# Designing a minibinder for a Bacillales FCP1 homology domain

An arginine sits in a histidine-rich loop of the target, an FCP1 homology domain-containing protein from Bacillales. That loop and the helices beside it form the site for an 88-residue minibinder.

Target sequence: MKLIFLDIDGVMNHRKHFVRSRLHEGQEFCPIAVRNLREIIKRTGAKIVVSSTWRKMGATRMKAILRSYDMHQYFYGLTPVIDEVIRGLEIQQFLDGCNDEIESFVILDDDDDMGDLINLLVHTSNIDGLNDDKREEAVKILVKEK

Starting binder: HLTFDPEKDLKYMGEVHKVDLKALYPDELNKELMQKILKEAYEKAKKLAEEYKEKIKNANEDELYEYMGDLYARMRKIIKKVVEKHLQ

This is the structural model for those sequences.
């Protein structure tokens, strides 16, 4: 299977244009980012693992948020919350504990604290998040086999 | 806090998603056309409020989140279709 490790703040939303959600805590996702995430999934068959601090809400609420964007069927899981470690170690621990075969994965994040996983990062800007260029970077990583 | 008031949430989506339309159609929609589209989309979606009011009567908290997420997704699809009608 293919996986997208999805951050939310600075990826699916950005700080210049806020619309607060009535469905979920925080702000609505940027529709350009939603379109781009949907296109990555359509072209690759990837599933979503949420790595964002939003994952502290738990899987049920994260799936409900994704349902509001018609993406709940692509939800695979959450990375573990580990105090005082970089994001890359949380992602690596998910990978080490996964019982399914992982063919490829990509990390969508506006931070770069990925450690050994840095070459799998699509590094977004919190100015416009998951734009068209970052979509294409993600697809290239996901379809690029060994 | 999630509110479980389908009529208010449909109206919220119909009136405040101007940011979404500006982002998706920056050259195609002016303010007046966006307001017309959102009003038309809300009028098309009014039956959804009735449908979801019935669903929430016996729903547990997890089901309420699921139903409201579904309402938002269906409203977004209606907005998209109304936009496409006006841009053809």
């Amino acid at each position: 299977m293919k996986l997208i490790f999805l951050d939310i703040d600075g990826v699916m939303n950005h700080r210049k244009h806020f619309v607060r959600s009535r469905l979920h805590e925080g702000q609505e996702f940027c529709p350009i980012a939603v379109r781009n995430l949907r296109e990555i999934i359509k072209r690759t068959g990837a599933k979503i693992v949420v790595s964002s601090t939003w994952r502290k809400m738990g899987a049920t609420r994260m799936k409900a948020i994704l349902r509001s964007y018609d993406m709940h069927q692509y939800f695979y899981g959450l990375t573990p919350v580990i105090d005082e470690v970089i994001r890359g170690l949380e992602i690596q621990q998910f990978l080490d504990g996964c019982n399914d075969e992982i063919e490829s994965f990509v990390i969508l994040d506006d931070d770069d604290d990925m450690g050994d996983l840095i070459n799998l990062l699509v590094h977004t800007s919190n100015i416009d998040g998951l734009n068209d260029d970052k979509r294409e970077e993600a697809v290239k990583i996901l379809v690029k086999e060994k | 806090h999630l509110t479980f008031d389908p009529e208010k949430d449909l109206k919220y989506m119909g009136e405040v998603h101007k940011v979404d339309l500006k982002a998706l159609y920056p050259d195609e929609l002016n303010k007046e056309l966006m307001q017309k589209i959102l009003k038309e989309a809300y009028e098309k979606a009014k039956k959804l409020a009735e449908e979801y009011k019935e669903k929430i009567k016996n729903a547990n908290e997890d089901e309420l989140y699921e139903y409201m997420g579904d309402l938002y997704a269906r409203m977004r699809k209606i907005i998209k279709k109304v936009v496409e009608k006006h841009l053809q």

All structures and binding effects here come from computation, and none is measured. In the starting model, the binder's first helix lies along the target's R22 loop and reaches P31, while its third helix runs past the target's R61, A64 and S68. Each trial makes one replacement in the baseline, the best design so far.

## 1. R76->Y

How does the R76->Y variant bind compared with the baseline? It is predicted to bind far more weakly. R76, on the binder's third helix, forms a salt bridge with the target's E28, hydrogen-bonds to the backbone of S68 and rests against Y69. With tyrosine, the binder has no reliable placement. A rigid, neutral ring probably cannot supply arginine's combination of reach and positive charge.

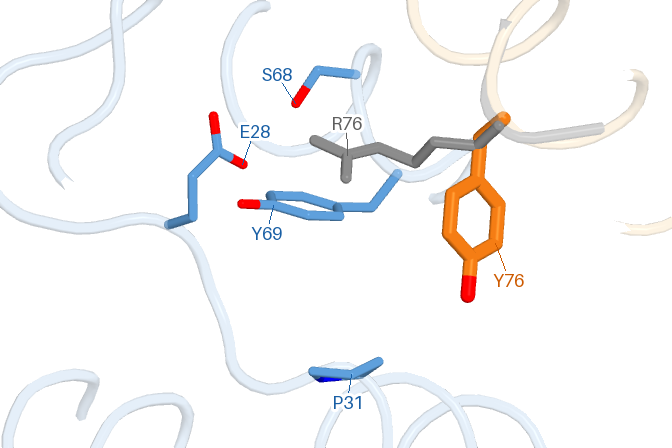
R76->Y laid onto the baseline's pose, with the old side chain gray, the new one orange and the target's E28, P31, S68 and Y69 blue. Dashes in these pictures mark polar contacts in a single prediction; only those that persist from model to model count as bonds in the text.

## 2. Y72->K

Is this a worse binder after Y72->K? Yes, it is expected to bind worse. The binder's Y72, a turn earlier on the same helix, lies against the target's R22, L23 and S68. The lysine variant yields no dependable model of the complex. Lysine lacks a broad face to cover L23, and its charge may be unwelcome near R22.

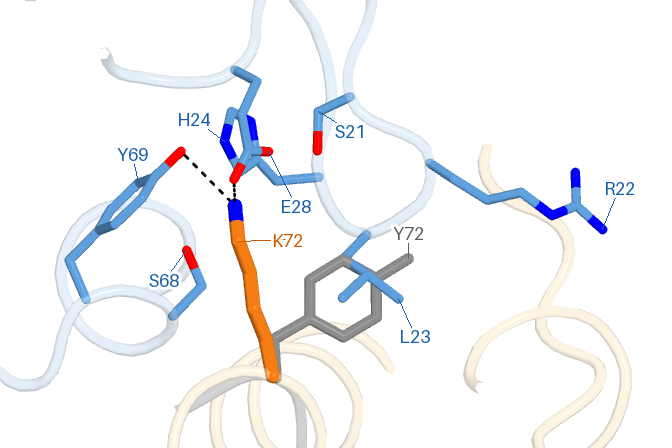
Y72->K with the target's S21 through H24, E28, S68 and Y69.

## 3. D20->L

Hypothetically, would D20->L make binding worse or better? Neither, by the prediction. D20, on the binder's first helix, touches the target's P31. Leucine keeps that contact and also reaches H17. The position seems to accept either an acidic or a greasy side chain, and the baseline keeps its aspartate.

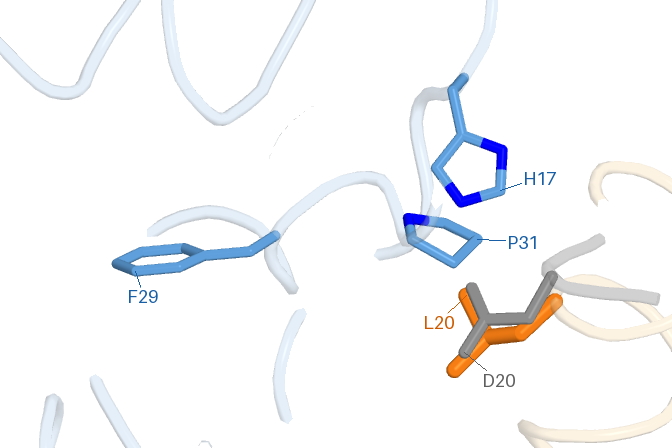
D20->L with the target's H17, F29 and P31.

## 4. G69->A

Is G69->A likely to make the binder stickier? Yes, likely much stickier. G69, on the binder's third helix, only grazes the target's L23, A64, R67 and S68. Alanine nestles against the last three. Its methyl group plausibly fills a small gap, and alanine also favors a helix more than glycine does.

Elsewhere, the binder's T3 gains a backbone hydrogen bond to the target's R22, and its Y12 meets the target's V19 and S21. The binder's D62 and Y72 lose contact with the target's T60 and S68, respectively. This variant becomes the baseline.

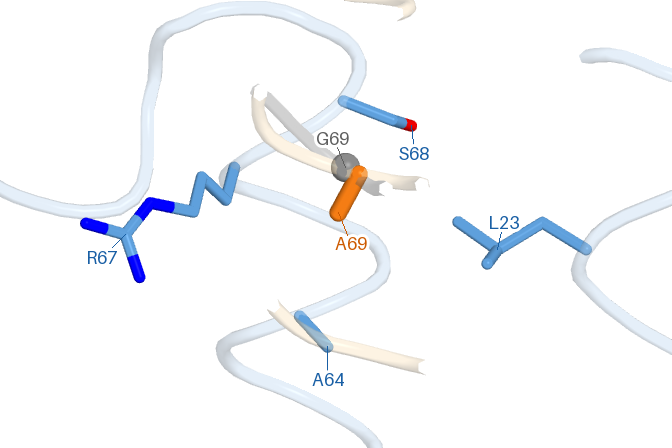
G69->A with the target's L23, A64, R67 and S68.

## 5. Y65->V

Would Y65->V hurt how the binder sticks? Yes, it is predicted to hurt badly. Y65, on the binder's third helix, leans on the target's L23 and R61, spanning loop and helix. With valine, no convincing bound arrangement emerges. This short, branched side chain probably cannot cover the same distance, and it is less suited to a helix.

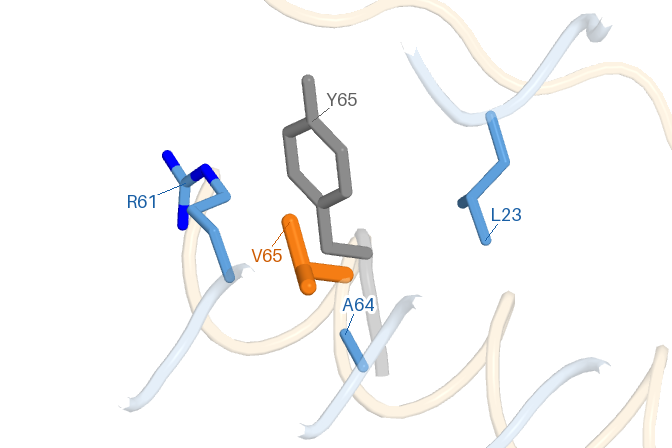
Y65->V laid onto the baseline's pose, with the target's L23, R61 and A64.

## 6. E15->D

How does the E15->D variant compare with the baseline? Its predicted binding is about the same. On the binder's first helix, either acid merely brushes the target's V19, so shortening the side chain presumably costs little. Farther away, the binder's E61 settles against the target's R61, and its L24 leaves the target's R35. E15 stays.

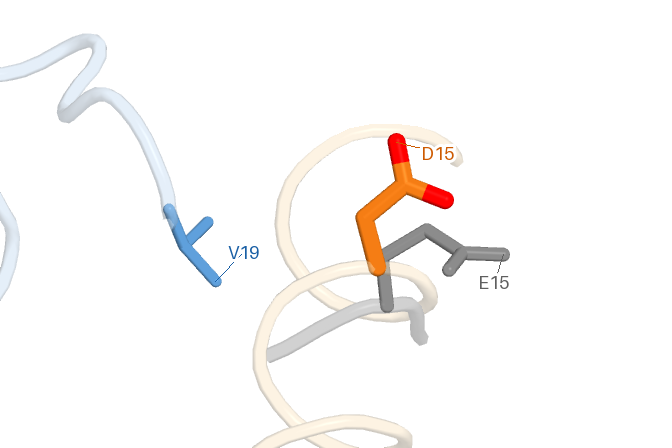
E15->D with the target's V19.

## 7. Y72->F

Does Y72->F leave a worse binder? No, it is modelled to bind about as well. Both rings rest on the target's L23. Along the first helix, the binder's V19 and D20 pick up the target's H17, while some contacts with the target's F18 and V19 fade. Set beside the lysine result, this suggests that the ring matters more than its hydroxyl. The baseline retains tyrosine.

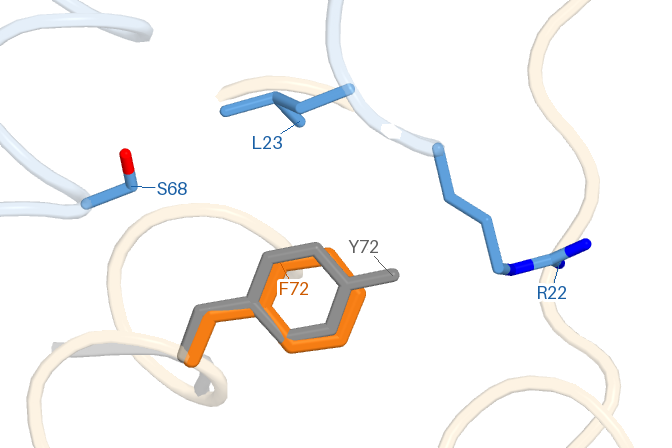
Y72->F with the target's R22, L23 and S68.

## 8. Y72->R

Would Y72->R make binding worse or better? Much worse, the prediction says. Arginine keeps tyrosine's contact with the target's L23, adds S68 and forms a salt bridge with E28. The binder's Y12, however, loses its hydrogen bond to that same E28 and its contact with the target's V19, though it gains a bond to the backbone of R20. The binder's T3 also lets go of the target's R22.

A new salt bridge can thus accompany a poorer design. Taken together, the lysine, phenylalanine and arginine variants suggest that position 72 prefers a neutral aromatic ring to a flexible, positive chain.

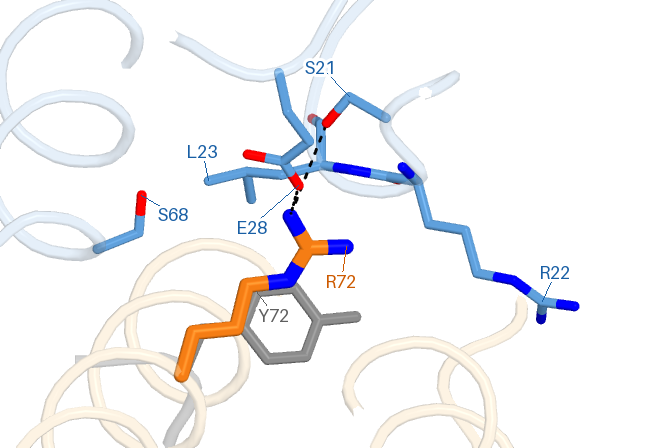
Y72->R with the target's S21, R22, L23, E28 and S68.

## 9. E61->W

Is the binder likely to be stickier with E61->W? No, likely far less sticky. E61, near the start of the binder's third helix, forms a salt bridge with the target's R61. The tryptophan variant cannot be placed with confidence. The replacement removes a charge and adds a large ring at once, so either change could be responsible.

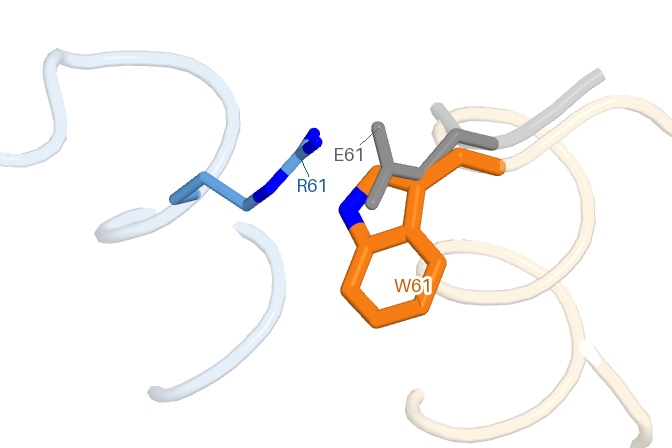
E61->W laid onto the baseline's pose, with the target's R61.

## 10. D5->L

Would D5->L hurt the binder's hold? Yes, the predicted loss is large. D5 sits in the binder's opening loop and makes only a glancing contact with the target's R22, yet leucine leaves the bound position uncertain. The contacts do not explain this. Aspartate might help shape the loop or offer a favorable charge near R22.

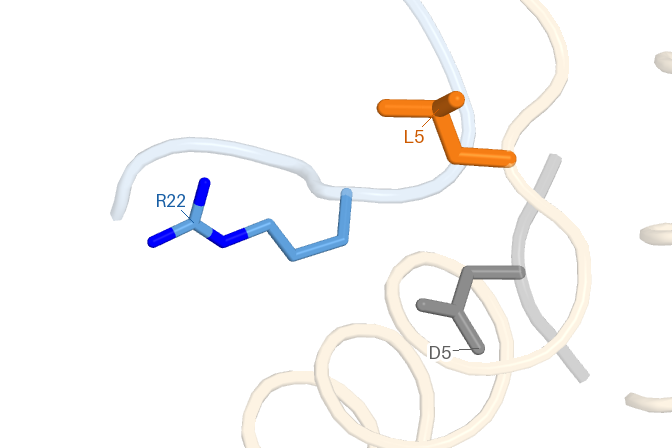
D5->L with the target's R22.

## 11. L24->F

How does the L24->F variant bind relative to the baseline? Far more weakly, as computed. L24, on the binder's first helix, fits against the target's P31, I32 and R35. With phenylalanine, no trustworthy complex is found. Both side chains are hydrophobic, so shape is the likelier problem: the larger, flat ring may not fit where leucine does.

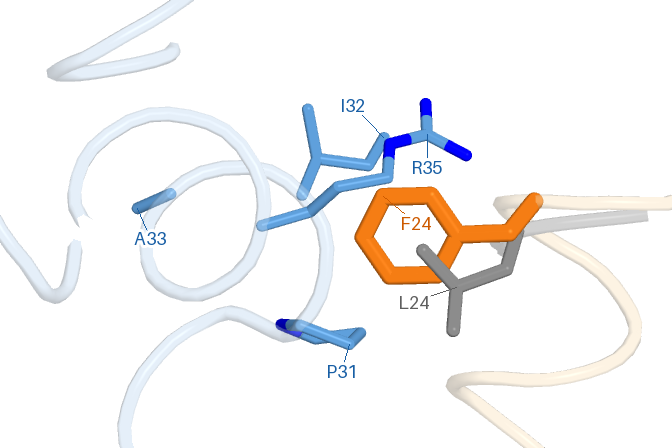
L24->F laid onto the baseline's pose, with the target's P31, I32, A33 and R35.

## 12. R76->H

Is the binder worse after R76->H? Yes, it is expected to be far worse. Histidine only skims the target's S68 and Y69, losing arginine's salt bridge to E28 and its hydrogen bond to the S68 backbone. The first helix also gives up contacts with the target's F18 and V19 while gaining H17. Like tyrosine, histidine is a mostly uncharged ring, which strengthens the inference that this position needs a long, positive side chain.

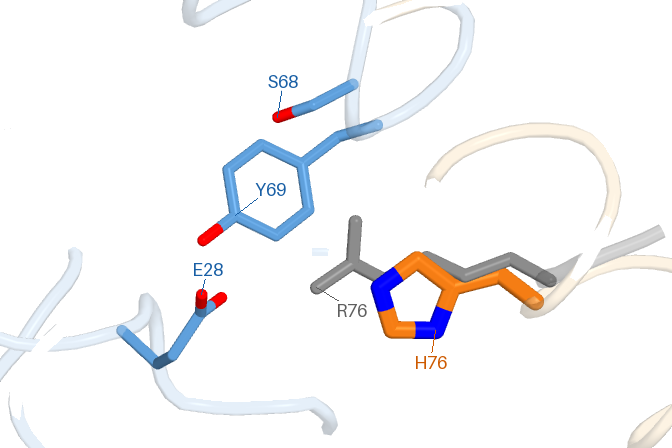
R76->H with the target's E28, S68 and Y69.

## 13. A73->G

Hypothetically, would A73->G weaken or improve binding? It is predicted to improve it. In the baseline, A73 on the binder's third helix presses against the target's S68. Glycine instead makes a backbone-to-backbone hydrogen bond with S68, as alanine did in the starting design. Removing the methyl group may let the helices sit closer.

The binder's Y65 gains a hydrogen bond to the target's L23 backbone and a contact with A64, and the binder's D70 meets the target's R67. The salt bridge from the binder's E61 to the target's R61 disappears, so it seems dispensable here. This variant, carrying both A69 and G73, becomes the baseline.

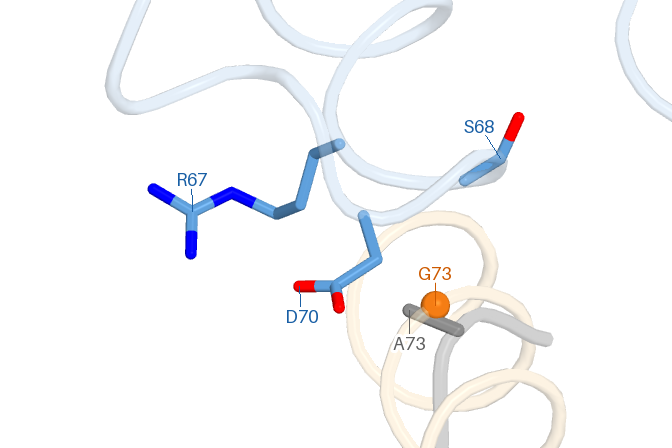
A73->G with the target's R67, S68 and D70.

## 14. G73->N

Is G73->N likely to make the binder stickier? No, likely less sticky. Asparagine touches the target's R67, S68 and D70, hydrogen-bonding to D70 and to the R67 backbone. But glycine's backbone bond to S68 is gone, and the binder's L24, D70 and Y72 lose contact with the target's R35, R67 and S68, respectively. The new bonds apparently do not repay the cost of making room for a side chain.

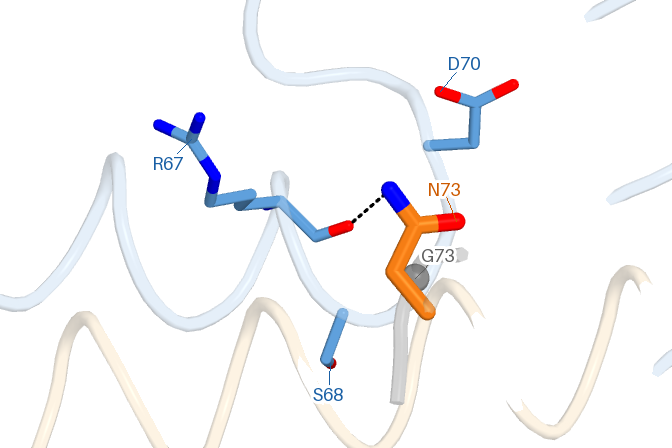
G73->N with the target's R67, S68 and D70.

## 15. G73->Y

Would G73->Y hurt binding? Yes, it is predicted to hurt a great deal. Tyrosine lies against the target's R67 and D70, and the backbone bond to S68 is again lost. The binder's A69 and D70 both come away from the target's R67, and its L24 leaves I32. As with asparagine, the binder's E61 regains its salt bridge without rescuing the design. The results at position 73 suggest that added bulk wedges the helices apart.

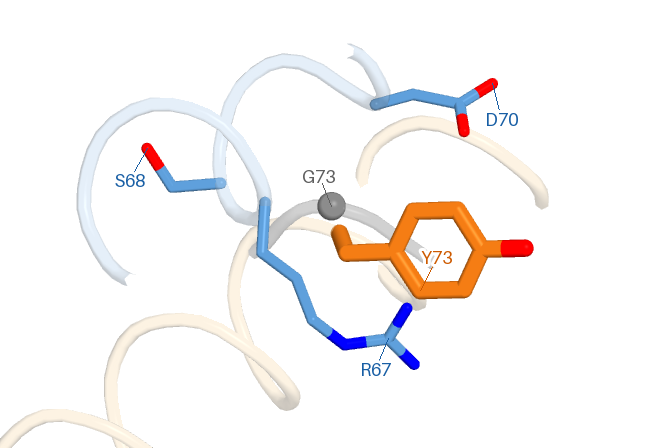
G73->Y with the target's R67, S68 and D70.

## 16. K55->M

How does the K55->M variant bind beside the baseline? About equally well, according to the prediction. Position 55 lies on the binder's second helix, where neither lysine nor methionine has any lasting contact with the target. The binder's Y72 slips off the target's S68, with no evident cost. K55 stays.

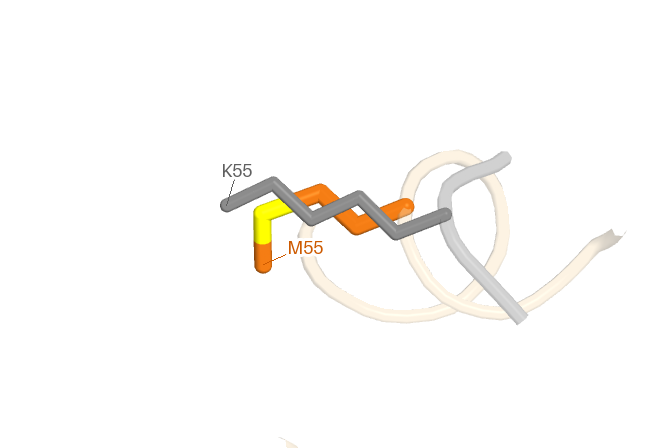
K55->M, with no target residue close enough to be drawn.

## What this target wants

The best design carries G69->A and A73->G. It has a confidently modelled interface and is predicted to bind far better than the starting binder.

Final binder: HLTFDPEKDLKYMGEVHKVDLKALYPDELNKELMQKILKEAYEKAKKLAEEYKEKIKNANEDELYEYMADLYGRMRKIIKKVVEKHLQ

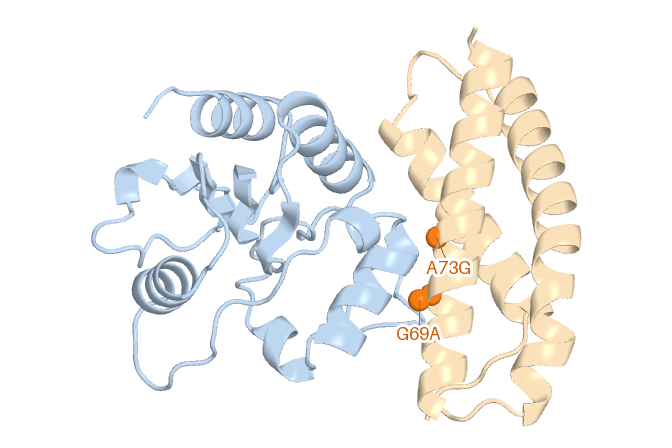
The whole final complex, with the target pale blue, the binder pale orange and the side chains that differ from the start as orange spheres.

The predictions favor a third helix that lies close against the target around S68. On the binder, that means alanine at 69 to fill a small gap and glycine at 73 to let the backbones meet. They also favor tyrosine at 65, spanning the target's L23 and R61, and tyrosine or phenylalanine at 72, covering L23. Arginine at 76 ties together the target's E28 and S68.

On the first helix, leucine at 24 suits the target's P31, I32 and R35. The binder's T3, D9 and Y12 hold the target's R22 in the model, though no trial replaces them. D5 and E61 are worth keeping for less certain reasons, while positions 15, 20 and 55 tolerate the replacements tried.

The predictions argue against bulk at 73, positive charge at 72, valine at 65, leucine at 5 and aromatic rings at 24, 61 or 76. They favor a close fit over extra hydrogen bonds or salt bridges that come at the expense of neighboring contacts.